The target is an LSM domain-containing protein from Acidobacteriota, and the sequence used here may be one domain of a longer protein. Proteins with this fold commonly assemble into rings and bind RNA.

Target sequence: MSNEAKYLRLLADNKTTIVVHLNGGEEFRGYIEYYDKRFIRLTRRGQPNLFIFKHDIKYLYEESNLPERQTA

The binder is an antibody Fv, a paired VH and VL. Residues are numbered sequentially along each chain, with H: marking the heavy chain and L: the light chain; residues without a prefix belong to the target.

Starting Fv, VH then VL: VH: QVQLQQSGDDLVKPGASVKLSCKASGYTNLLVFFDWIKQRPGQGLEWIGRIFALFENQYYNEIFKGKATLTVDISSSTAYIQLSSLSSEDSAVYFCARAAAAGNYMEYWGQGTSVTVSS VL: DIQMTQSPASLSASVGETVTITCRTSGDISNLLAWYQQKQGKSPQLLVYNAKNLGDGVPSRFSGSGSVTQYTLKISSLQPEDFGNYYCQHYYRDPFTFGGGTKVEIK

The two are predicted to dock like this:
């Protein structure tokens, strides 16, 4: 299992809240329900769940690691 | 605590290619960008591009598309830049830097690698 | 592309003086701006991120301010070790351009 797959599995198992920033500037918050080689499925509270292709993701981070908001 | 160790300086011929490396030591993290920055002698800093380590997606300054190719080897925590079709304009110091994806600013910098293209 | 206009290009000041370096942007960058110090023959080092926050270990005589399109780095009580080049950079959207730099020389 690749380092990527191991990390995504950890996020999914723990239902870690992540922020996903797309190439087009869109930002989504939720947790990974499941994933494969090409995409992730992001489950969001009160909003439609999303299938997001990995190549559309500019970056993502764990919500607890947001530097400006972690101190509030 | 995070240290970026870049490969040694290179003297190369025009038209050749060179591949520079940047090894991160310390805490392993996949939610980072590795950035590359060019500085010609006596000149300012020029952003080349970045690669998101988790998914290895690359993002380039348009002026470096076709010149630079960014890759990363996640298992060794090493980022690479390949520079192709070298000319005298490519003679510069090349820095790598690492940014947490949550912040995007370049918190850690390597020592730089000097590339000299002989005429 | 967001253009970064940094001024002055160079300055000379005595130890103990306060100096100010300005970075103007061609569009609103929402405080996503960093300042770096580069000493002669060395790599850049982070001083300020998100316009106002000091990096780890950065002396309190450095401060950042500004918003929207005008940002300022202030060095209070200039020390001999502060000479070198200073660069602003935005990270609002690609490409993450740098300002042209400011050379600070100590009299």
């Amino acid at each position: 299992m690749s380092n990527e797959a191991k990390y995504l599995r950890l996020l999914a198992d723990n239902k870690t809240t992540i922020v996903v920033h797309l190439n087009g500037g869109e930002e989504f918050r939720g947790y990974i329900e499941y994933y494969d080689k090409r995409f992730i499925r992001l489950t969001r509270r009160g909003q439609p769940n999303l299938f997001i292709f990995k190549h559309d993701i500019k970056y993502l981070y764990e919500e607890s690691n947001l530097p400006e908001r972690q101190t509030a | 605590q995070v240290q970026l160790q870049q490969s040694g300086d290179d003297l190369v011929k025009p038209g050749a290619s060179v591949k520079l490396s940047c090894k991160a030591s310390g805490y392993t993290n996949l939610l980072v960008f590795f950035d590359w920055i060019k500085q010609r002698p006596g000149q300012g800093l020029e952003w080349i591009g970045r690669i998101f380590a988790l998914f290895e997606n690359q993002y380039y300054n348009e002026i470096f598309k076709g010149k630079a190719t960014l890759t990363v080897d996640i298992s060794s925590s090493t980022a690479y830049i390949q520079l192709s079709s070298l000319s005298s304009e490519d003679s510069a110091v090349y820095f790598c830097a690492r940014a947490a994806a949550a912040g995007n600013y370049m918190e850690y910098w390597g020592q730089g690698t000097s590339v000299t293209v002989s005429s | 592309d967001i253009q970064m206009t940094q001024s002055p290009a160079s300055l000379s000041a005595s130890v103990g003086e306060t100096v100010t370096i300005t970075c103007r942007t061609s569009g609103d960058i929402s405080n996503l701006l960093a300042w770096y110090q580069q000493k002669q023959g060395k790599s850049p080092q982070l001083l300020v991120y998100n316009a106002k926050n000091l990096g780890d270990g950065v002396p309190s005589r450095f401060s950042g301010s500004g918003s929207v399109t005008q940002y300022t780095l202030k060095i209070s009580s200039l020390q001999p070790e502060d000479f070198g080049n200073y660069y602003c950079q935005h990270y609002y959207r690609d490409p993450f351009t740098f300002g042209g730099g400011t050379k600070v020389e100590i009299k």

The site combines helical residues (Asn3, Glu4, Tyr7, Leu8, Lys54, His55), a strand running from Lys58 to Glu62, and loop residues including Asn23, Ile57, Asn65, Pro67 and Glu68. It is therefore a greasy, aromatic surface with charges around it. In the starting model the heavy chain supplies most of the contact. H:Leu30 and H:Leu31 in CDR-H1 meet Tyr7, while H:Leu54 and H:Phe55 in CDR-H2 cover Glu4 and Leu60. H:Phe33, H:Phe52 and H:Ala101 lie against Tyr59. The side chains of H:Asn57 and H:Tyr59 hydrogen-bond to the target backbone, and L:Asp94 forms a salt bridge with Lys58.

All structures and all effects on binding given here are computed by a prediction model, not measured at the bench. Whether any of these designs really binds is unknown. Each trial is compared with the incumbent, the best design so far, which at first is the starting Fv.

Trial 1 makes the substitution H:Asn104Gln in CDR-H3, and it is predicted to improve binding. The asparagine hydrogen-bonds to Tyr59; the glutamine instead lies against that ring, and H:Phe33 loses its contact with Lys58. A likely reason for the gain is that the longer side chain covers more of the tyrosine while staying polar. H:Asn104Gln is carried forward.

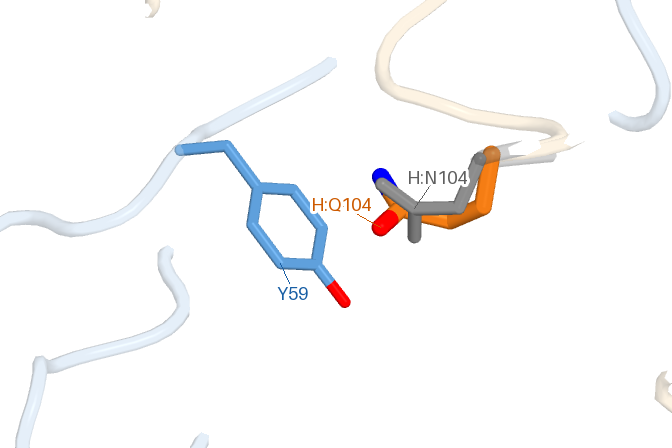
H:Asn104Gln beside Tyr59, with the old side chain in gray, the new one in orange and the target residue in blue. Each close-up shows one of several predicted models, with close polar atoms joined by dashes; the text goes by what most predictions agree on, which may be fewer bonds.

Trial 2 makes the substitution H:Gly103Arg, next door in CDR-H3, and the predicted effect is again positive. Glycine has no side chain and no steady contact with the target. Arginine reaches as far as Asn65, though the contact is slight. The added length and polarity may help at this loop, but so light a touch explains the gain only in part. H:Gly103Arg joins the incumbent.

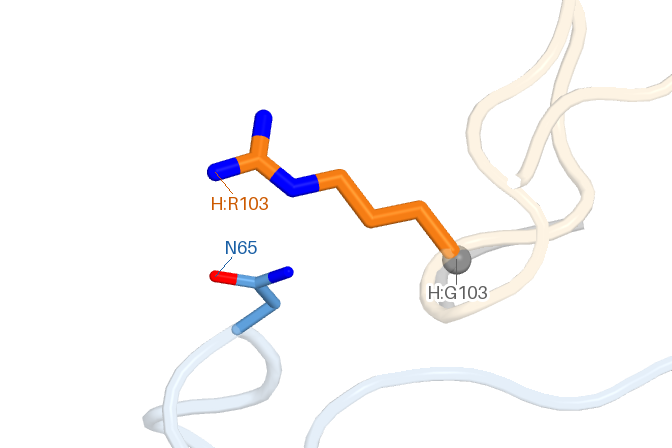
H:Gly103Arg in CDR-H3, drawn with Asn65 of the target.

Trial 3 makes the substitution L:Gly55Ala in CDR-L2, and the variant scores about level with the incumbent. Neither residue has a steady contact with the target. Alanine adds only a methyl group, which is probably too little to matter at a position away from the interface. The incumbent stands.

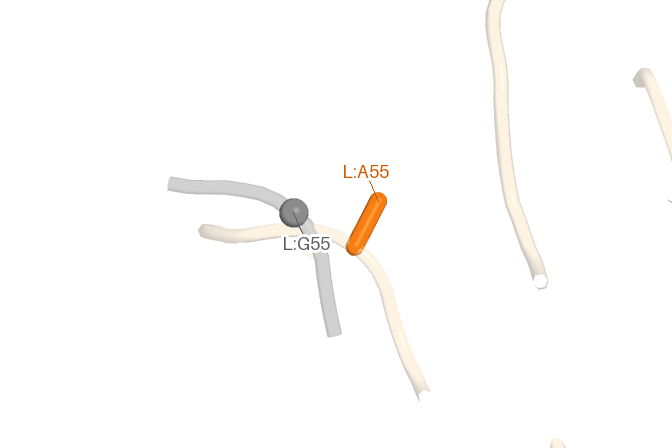
L:Gly55Ala in CDR-L2, with no target residue close enough to be drawn.

Trial 4 makes the substitution L:Phe96Leu in CDR-L3, and the variant is a better predicted binder than the incumbent. Neither the phenylalanine nor the leucine touches the target steadily. The visible changes are in the heavy chain, where H:Phe52 now reaches Lys58 and H:Asn57 reaches His55. An indirect effect through the rest of the binder is possible, but the contacts do not show how it would arise. L:Phe96Leu is kept, so the incumbent now carries three substitutions.

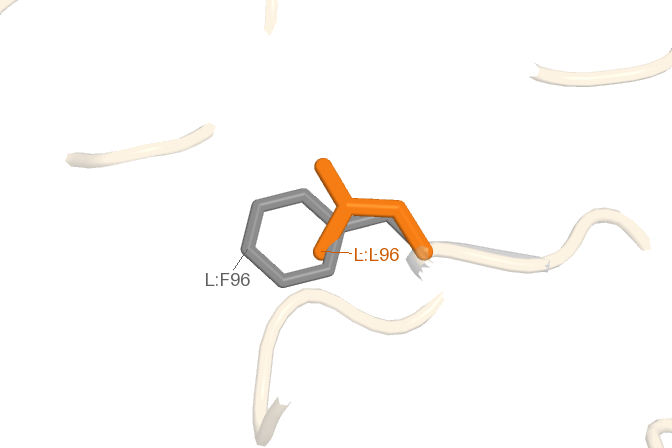
L:Phe96Leu in CDR-L3, with no target residue close enough to be drawn.

Trial 5 makes the substitution H:Ala101Met in CDR-H3, and it is predicted to impair binding by a large margin. The small alanine sits against Tyr59; methionine leaves that ring and meets Asn65 instead. H:Phe52 also loses Leu60, and H:Ala102 loses Tyr61. The likely problem is size, with a long side chain displacing its neighbors where a methyl group fits. The incumbent is unchanged.

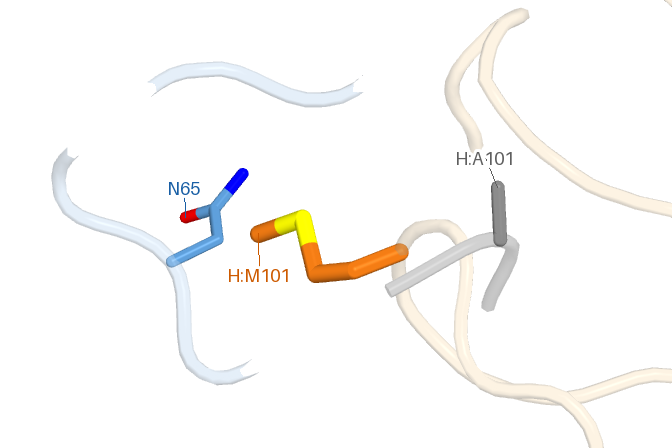
H:Ala101Met near Asn65, with the earlier binder laid onto the new pose.

Trial 6 makes the substitution L:Asn31Ser in CDR-L1, and predicted binding is essentially unchanged. Asparagine has no steady contact with the target in the incumbent, and serine makes none either. Exchanging one small polar residue for another here probably leaves the interface as it was. The substitution is not carried forward.

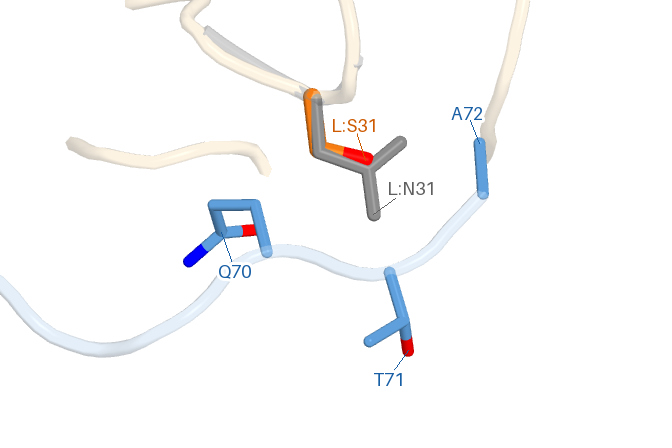
L:Asn31Ser in CDR-L1, with Gln70, Thr71 and Ala72 of the target.

Trial 7 makes the substitution L:Asn53Arg in CDR-L2, and the score barely separates it from the incumbent. The starting model has a hydrogen bond from this asparagine to Glu68, but the incumbent holds no steady contact here. Arginine forms a salt bridge with Glu68, as opposite charges would suggest. The new pairing still brings no predicted gain, perhaps because a charge pair exposed to water is worth little overall. The incumbent keeps its asparagine.

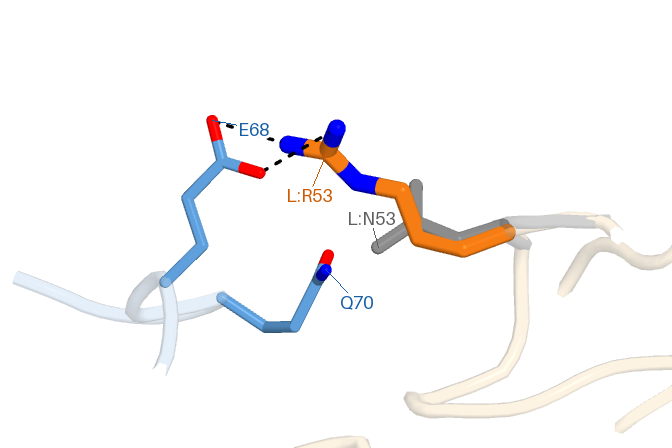
L:Asn53Arg in CDR-L2, with Glu68 and Gln70 of the target.

Trial 8 makes the substitution H:Gln104Val at the CDR-H3 position changed in trial 1, and the variant is a plainly poorer predicted binder. Glutamine lies against Tyr59, whereas valine has no steady contact with the target. Valine is shorter and cannot hydrogen-bond, so it plausibly gives up both the reach and the polarity that suit this spot. Glutamine remains in the incumbent.

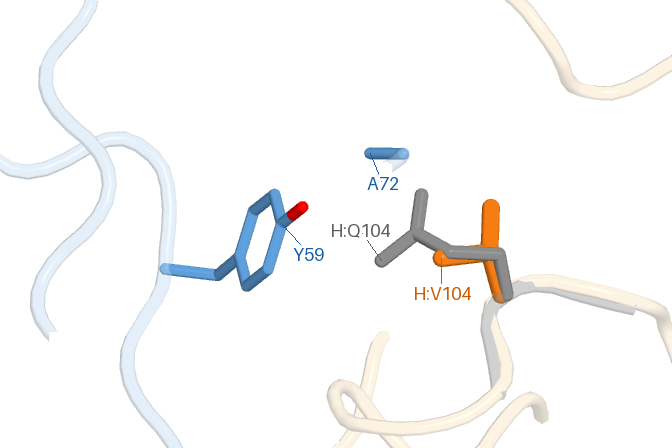
H:Gln104Val in CDR-H3, with Tyr59 and Ala72 of the target.

Trial 9 makes the substitution H:Leu30Lys in CDR-H1, and it is predicted to bind far more weakly than the incumbent. Leucine touches both Asn3 and Tyr7; lysine keeps Asn3 but loses the tyrosine. H:Asn57 also loses His55. A charged side chain is probably a poor replacement for a greasy one against an aromatic ring. The leucine stays.

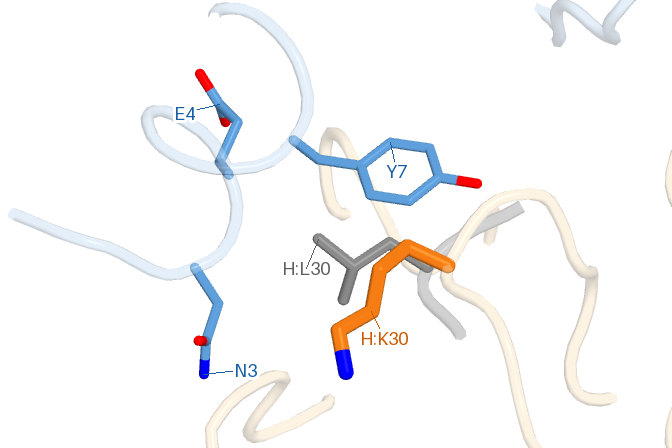
H:Leu30Lys in CDR-H1, with Asn3, Glu4 and Tyr7 of the target.

Trial 10 makes the substitution L:Tyr49Arg, in the light-chain framework beside CDR-L2, and the outcome is close to neutral. Tyrosine has no steady contact in the incumbent. Arginine forms a salt bridge with Glu68, and L:Asn50 gains a hydrogen bond to the same residue. As in trial 7, a new charge pair at Glu68 does not raise the score, so this edge of the site seems to contribute little. The incumbent is retained.

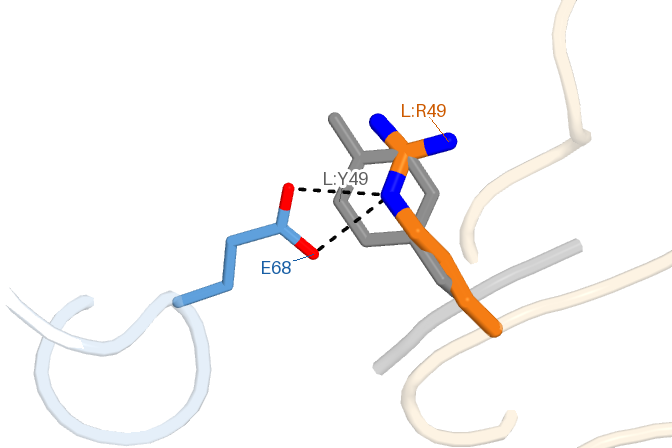
L:Tyr49Arg in the light-chain framework, with Glu68 of the target.

Trial 11 makes the substitution H:Phe55Glu in CDR-H2, and the predicted effect is strongly negative. Phenylalanine touches Glu4, Leu8, Lys54, Ile57 and Leu60, the widest set of contacts made by any one binder residue. With glutamate the model no longer settles on a trustworthy placement, so there are no new contacts to read. The likely cause is the loss of a large greasy side chain from a largely greasy patch. The phenylalanine stays.

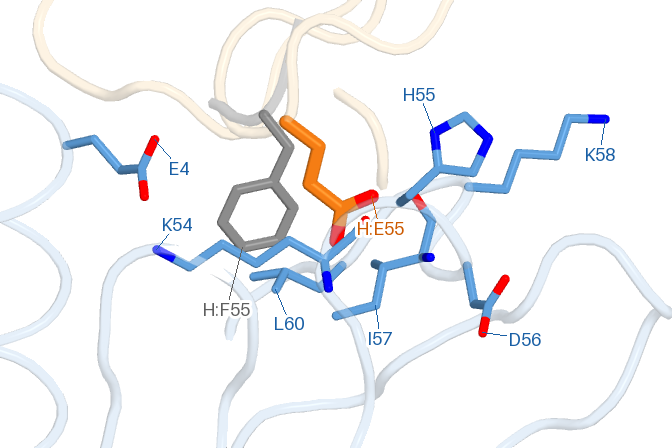
H:Phe55Glu among Glu4, Lys54, Ile57 and Leu60, with the variant laid onto the earlier design's pose.

Trial 12 makes the substitution H:Phe52Trp in CDR-H2, and the variant is far inferior to the incumbent by the score. Tryptophan still meets Lys58, Tyr59 and Leu60, just as phenylalanine does. The losses are nearby: H:Phe55 gives up Leu60 and H:Asn57 gives up His55. The larger ring system may crowd its neighbors, though contacts this similar do not fully account for so large a drop. The incumbent holds.

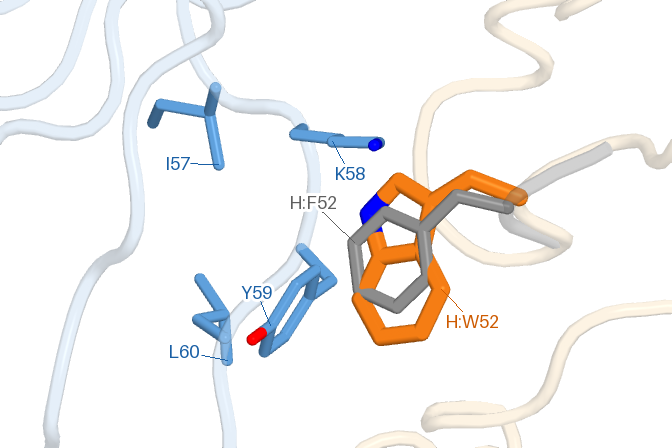
H:Phe52Trp in CDR-H2, with Ile57, Lys58, Tyr59 and Leu60 of the target.

Trial 13 makes the substitution H:Leu54Arg in CDR-H2, and predicted binding is much weaker. Leucine rests against Glu4, Tyr7 and Leu60. The arginine variant gives no dependable pose, so its contacts cannot be compared. Although Glu4 is close by, placing a charge beside Tyr7 and Leu60 probably costs more than any attraction returns. The leucine is kept.

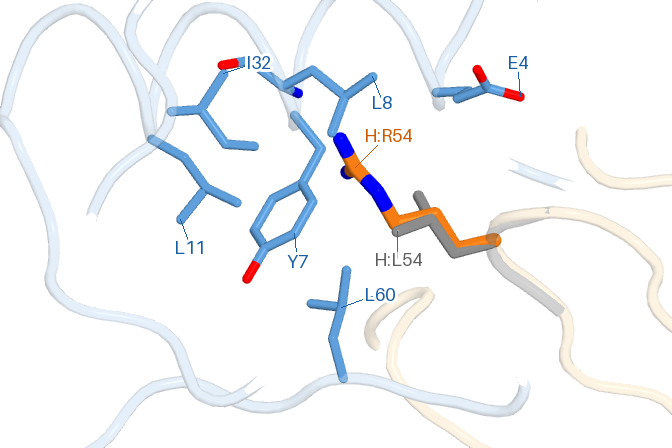
H:Leu54Arg near Glu4, Tyr7 and Leu60, with the variant laid onto the earlier design's pose.

Trial 14 makes the substitution H:Ala101Ile at the position tested in trial 5, and the variant is a much poorer predicted binder. Isoleucine keeps the contact with Tyr59 and adds one with Tyr61. Meanwhile H:Leu31 loses Tyr61 and H:Phe52 loses Leu60. As with methionine, the extra bulk seems to push neighboring residues off their contacts. Alanine remains.

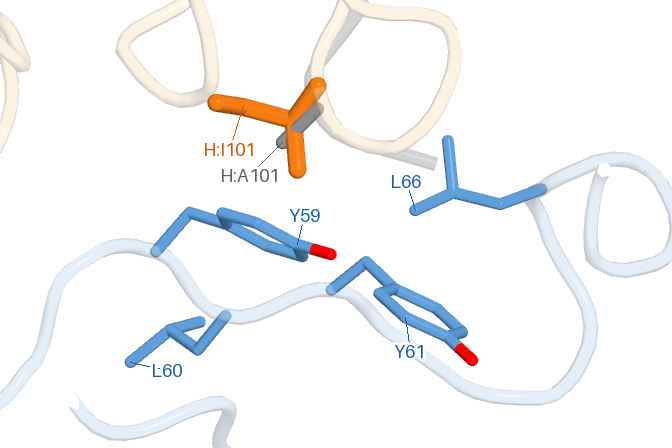
H:Ala101Ile in CDR-H3, with Tyr59, Leu60, Tyr61 and Leu66 of the target.

Trial 15 makes the substitution H:Phe55Val at the position tested in trial 11, and it is predicted to impair binding severely. Of the five target residues that phenylalanine touches, valine keeps only Lys54. H:Leu30 and H:Leu54 both lose Tyr7 as well. Valine is greasy but small, so size appears to matter here along with greasiness. The incumbent is unchanged.

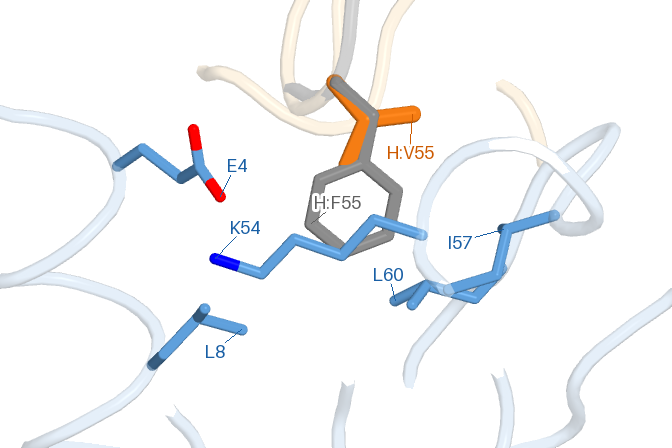
H:Phe55Val in CDR-H2, with Glu4, Leu8, Lys54, Ile57 and Leu60 of the target.

Trial 16 makes the substitution L:Asn50Tyr in CDR-L2, and the variant is predicted to bind about as tightly as the incumbent. The asparagine side chain hydrogen-bonds to the backbone of Glu68. Tyrosine gives that up and lies against Arg69, while L:Tyr49 gains a hydrogen bond to Glu68. These exchanges may roughly cancel. Asparagine stays in the incumbent.

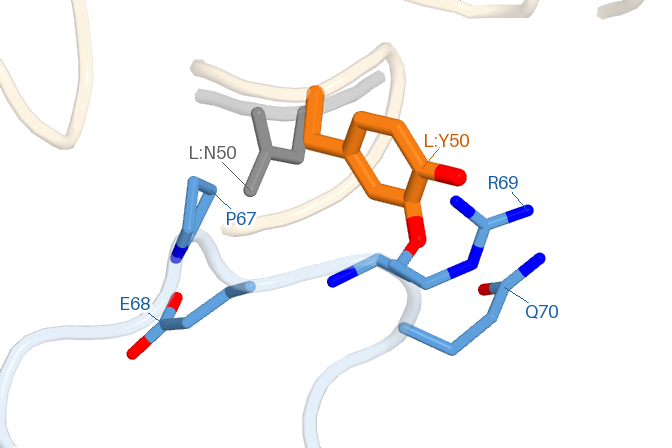
L:Asn50Tyr in CDR-L2, with Pro67, Glu68, Arg69 and Gln70 of the target.

Trial 17 makes the substitution L:Tyr49Phe at the framework position tested in trial 10, and the score hardly moves. The change removes only a hydroxyl group, and neither side chain has a steady contact with the target. That hydroxyl is probably not needed for predicted binding. The tyrosine is retained.

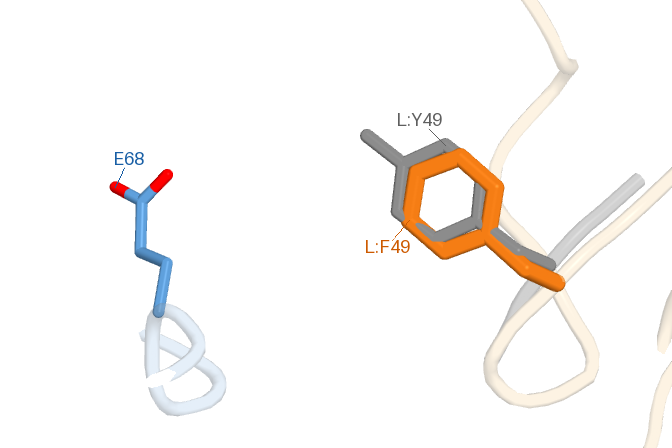
L:Tyr49Phe in the light-chain framework, with Glu68 of the target.

Trial 18 makes the substitution L:Lys52Glu in CDR-L2, and no clear predicted effect follows. Neither lysine nor glutamate touches the target steadily, so even a reversal of charge seems to matter little here. H:Asn57 loses its contact with His55, which suggests that this contact is not decisive by itself. The incumbent stands.

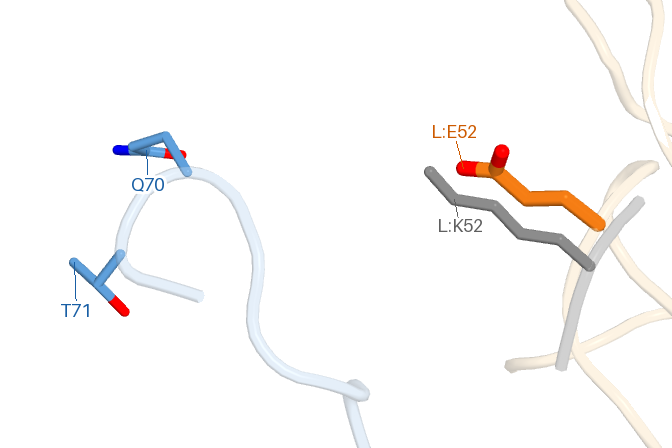
L:Lys52Glu in CDR-L2, with Gln70 and Thr71 of the target.

The best design is therefore the incumbent from trial 4, carrying H:Asn104Gln, H:Gly103Arg and L:Phe96Leu. It is predicted to bind far more tightly than the starting Fv, and its modelled interface is confident.

Final Fv, VH then VL: VH: QVQLQQSGDDLVKPGASVKLSCKASGYTNLLVFFDWIKQRPGQGLEWIGRIFALFENQYYNEIFKGKATLTVDISSSTAYIQLSSLSSEDSAVYFCARAAAARQYMEYWGQGTSVTVSS VL: DIQMTQSPASLSASVGETVTITCRTSGDISNLLAWYQQKQGKSPQLLVYNAKNLGDGVPSRFSGSGSVTQYTLKISSLQPEDFGNYYCQHYYRDPLTFGGGTKVEIK

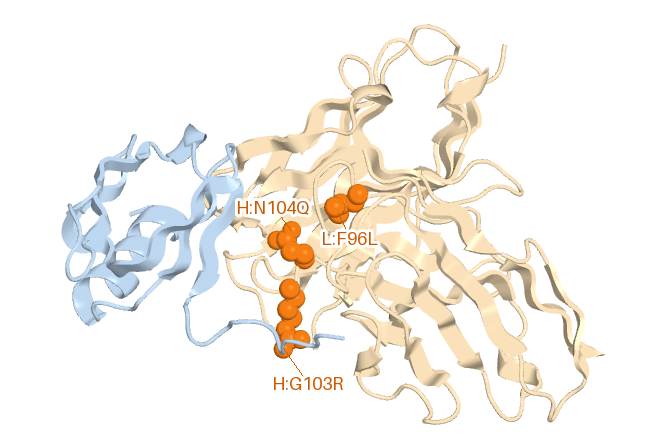
The whole final complex, with the target in pale blue, the binder in pale orange and the side chains that differ from the start as orange spheres.

What this target wants, as far as the predictions show, is a greasy heavy-chain surface of well-judged size. The patch formed by Tyr7, Ile57 and Leu60 favors leucine at H:30 and H:54 and phenylalanine at H:55. Lysine at H:30 and arginine at H:54 are both strongly disfavored, and H:55 tolerates neither a charged residue nor a smaller greasy one. Around Tyr59 the fit looks tight: phenylalanine is preferred to tryptophan at H:52, and alanine to methionine or isoleucine at H:101. At H:104, a polar side chain long enough to lie against Tyr59 is favored, with glutamine ahead of both asparagine and valine.

Arginine at H:103 and leucine at L:96 are also favored, but their contacts explain little, so these two are better taken as observations than as rules. H:Asn57, H:Tyr59 and L:Asp94 keep their polar contacts in the final model; none was substituted, so their importance is inferred from the structure alone. The light-chain positions near Glu68 and the target's tail accept varied changes with little predicted effect, and new salt bridges to Glu68 bring no gain. The predictions therefore favor protecting the greasy heavy-chain core, avoiding charge within it and added bulk at H:52 and H:101, and expecting little from the L:49 to L:55 edge.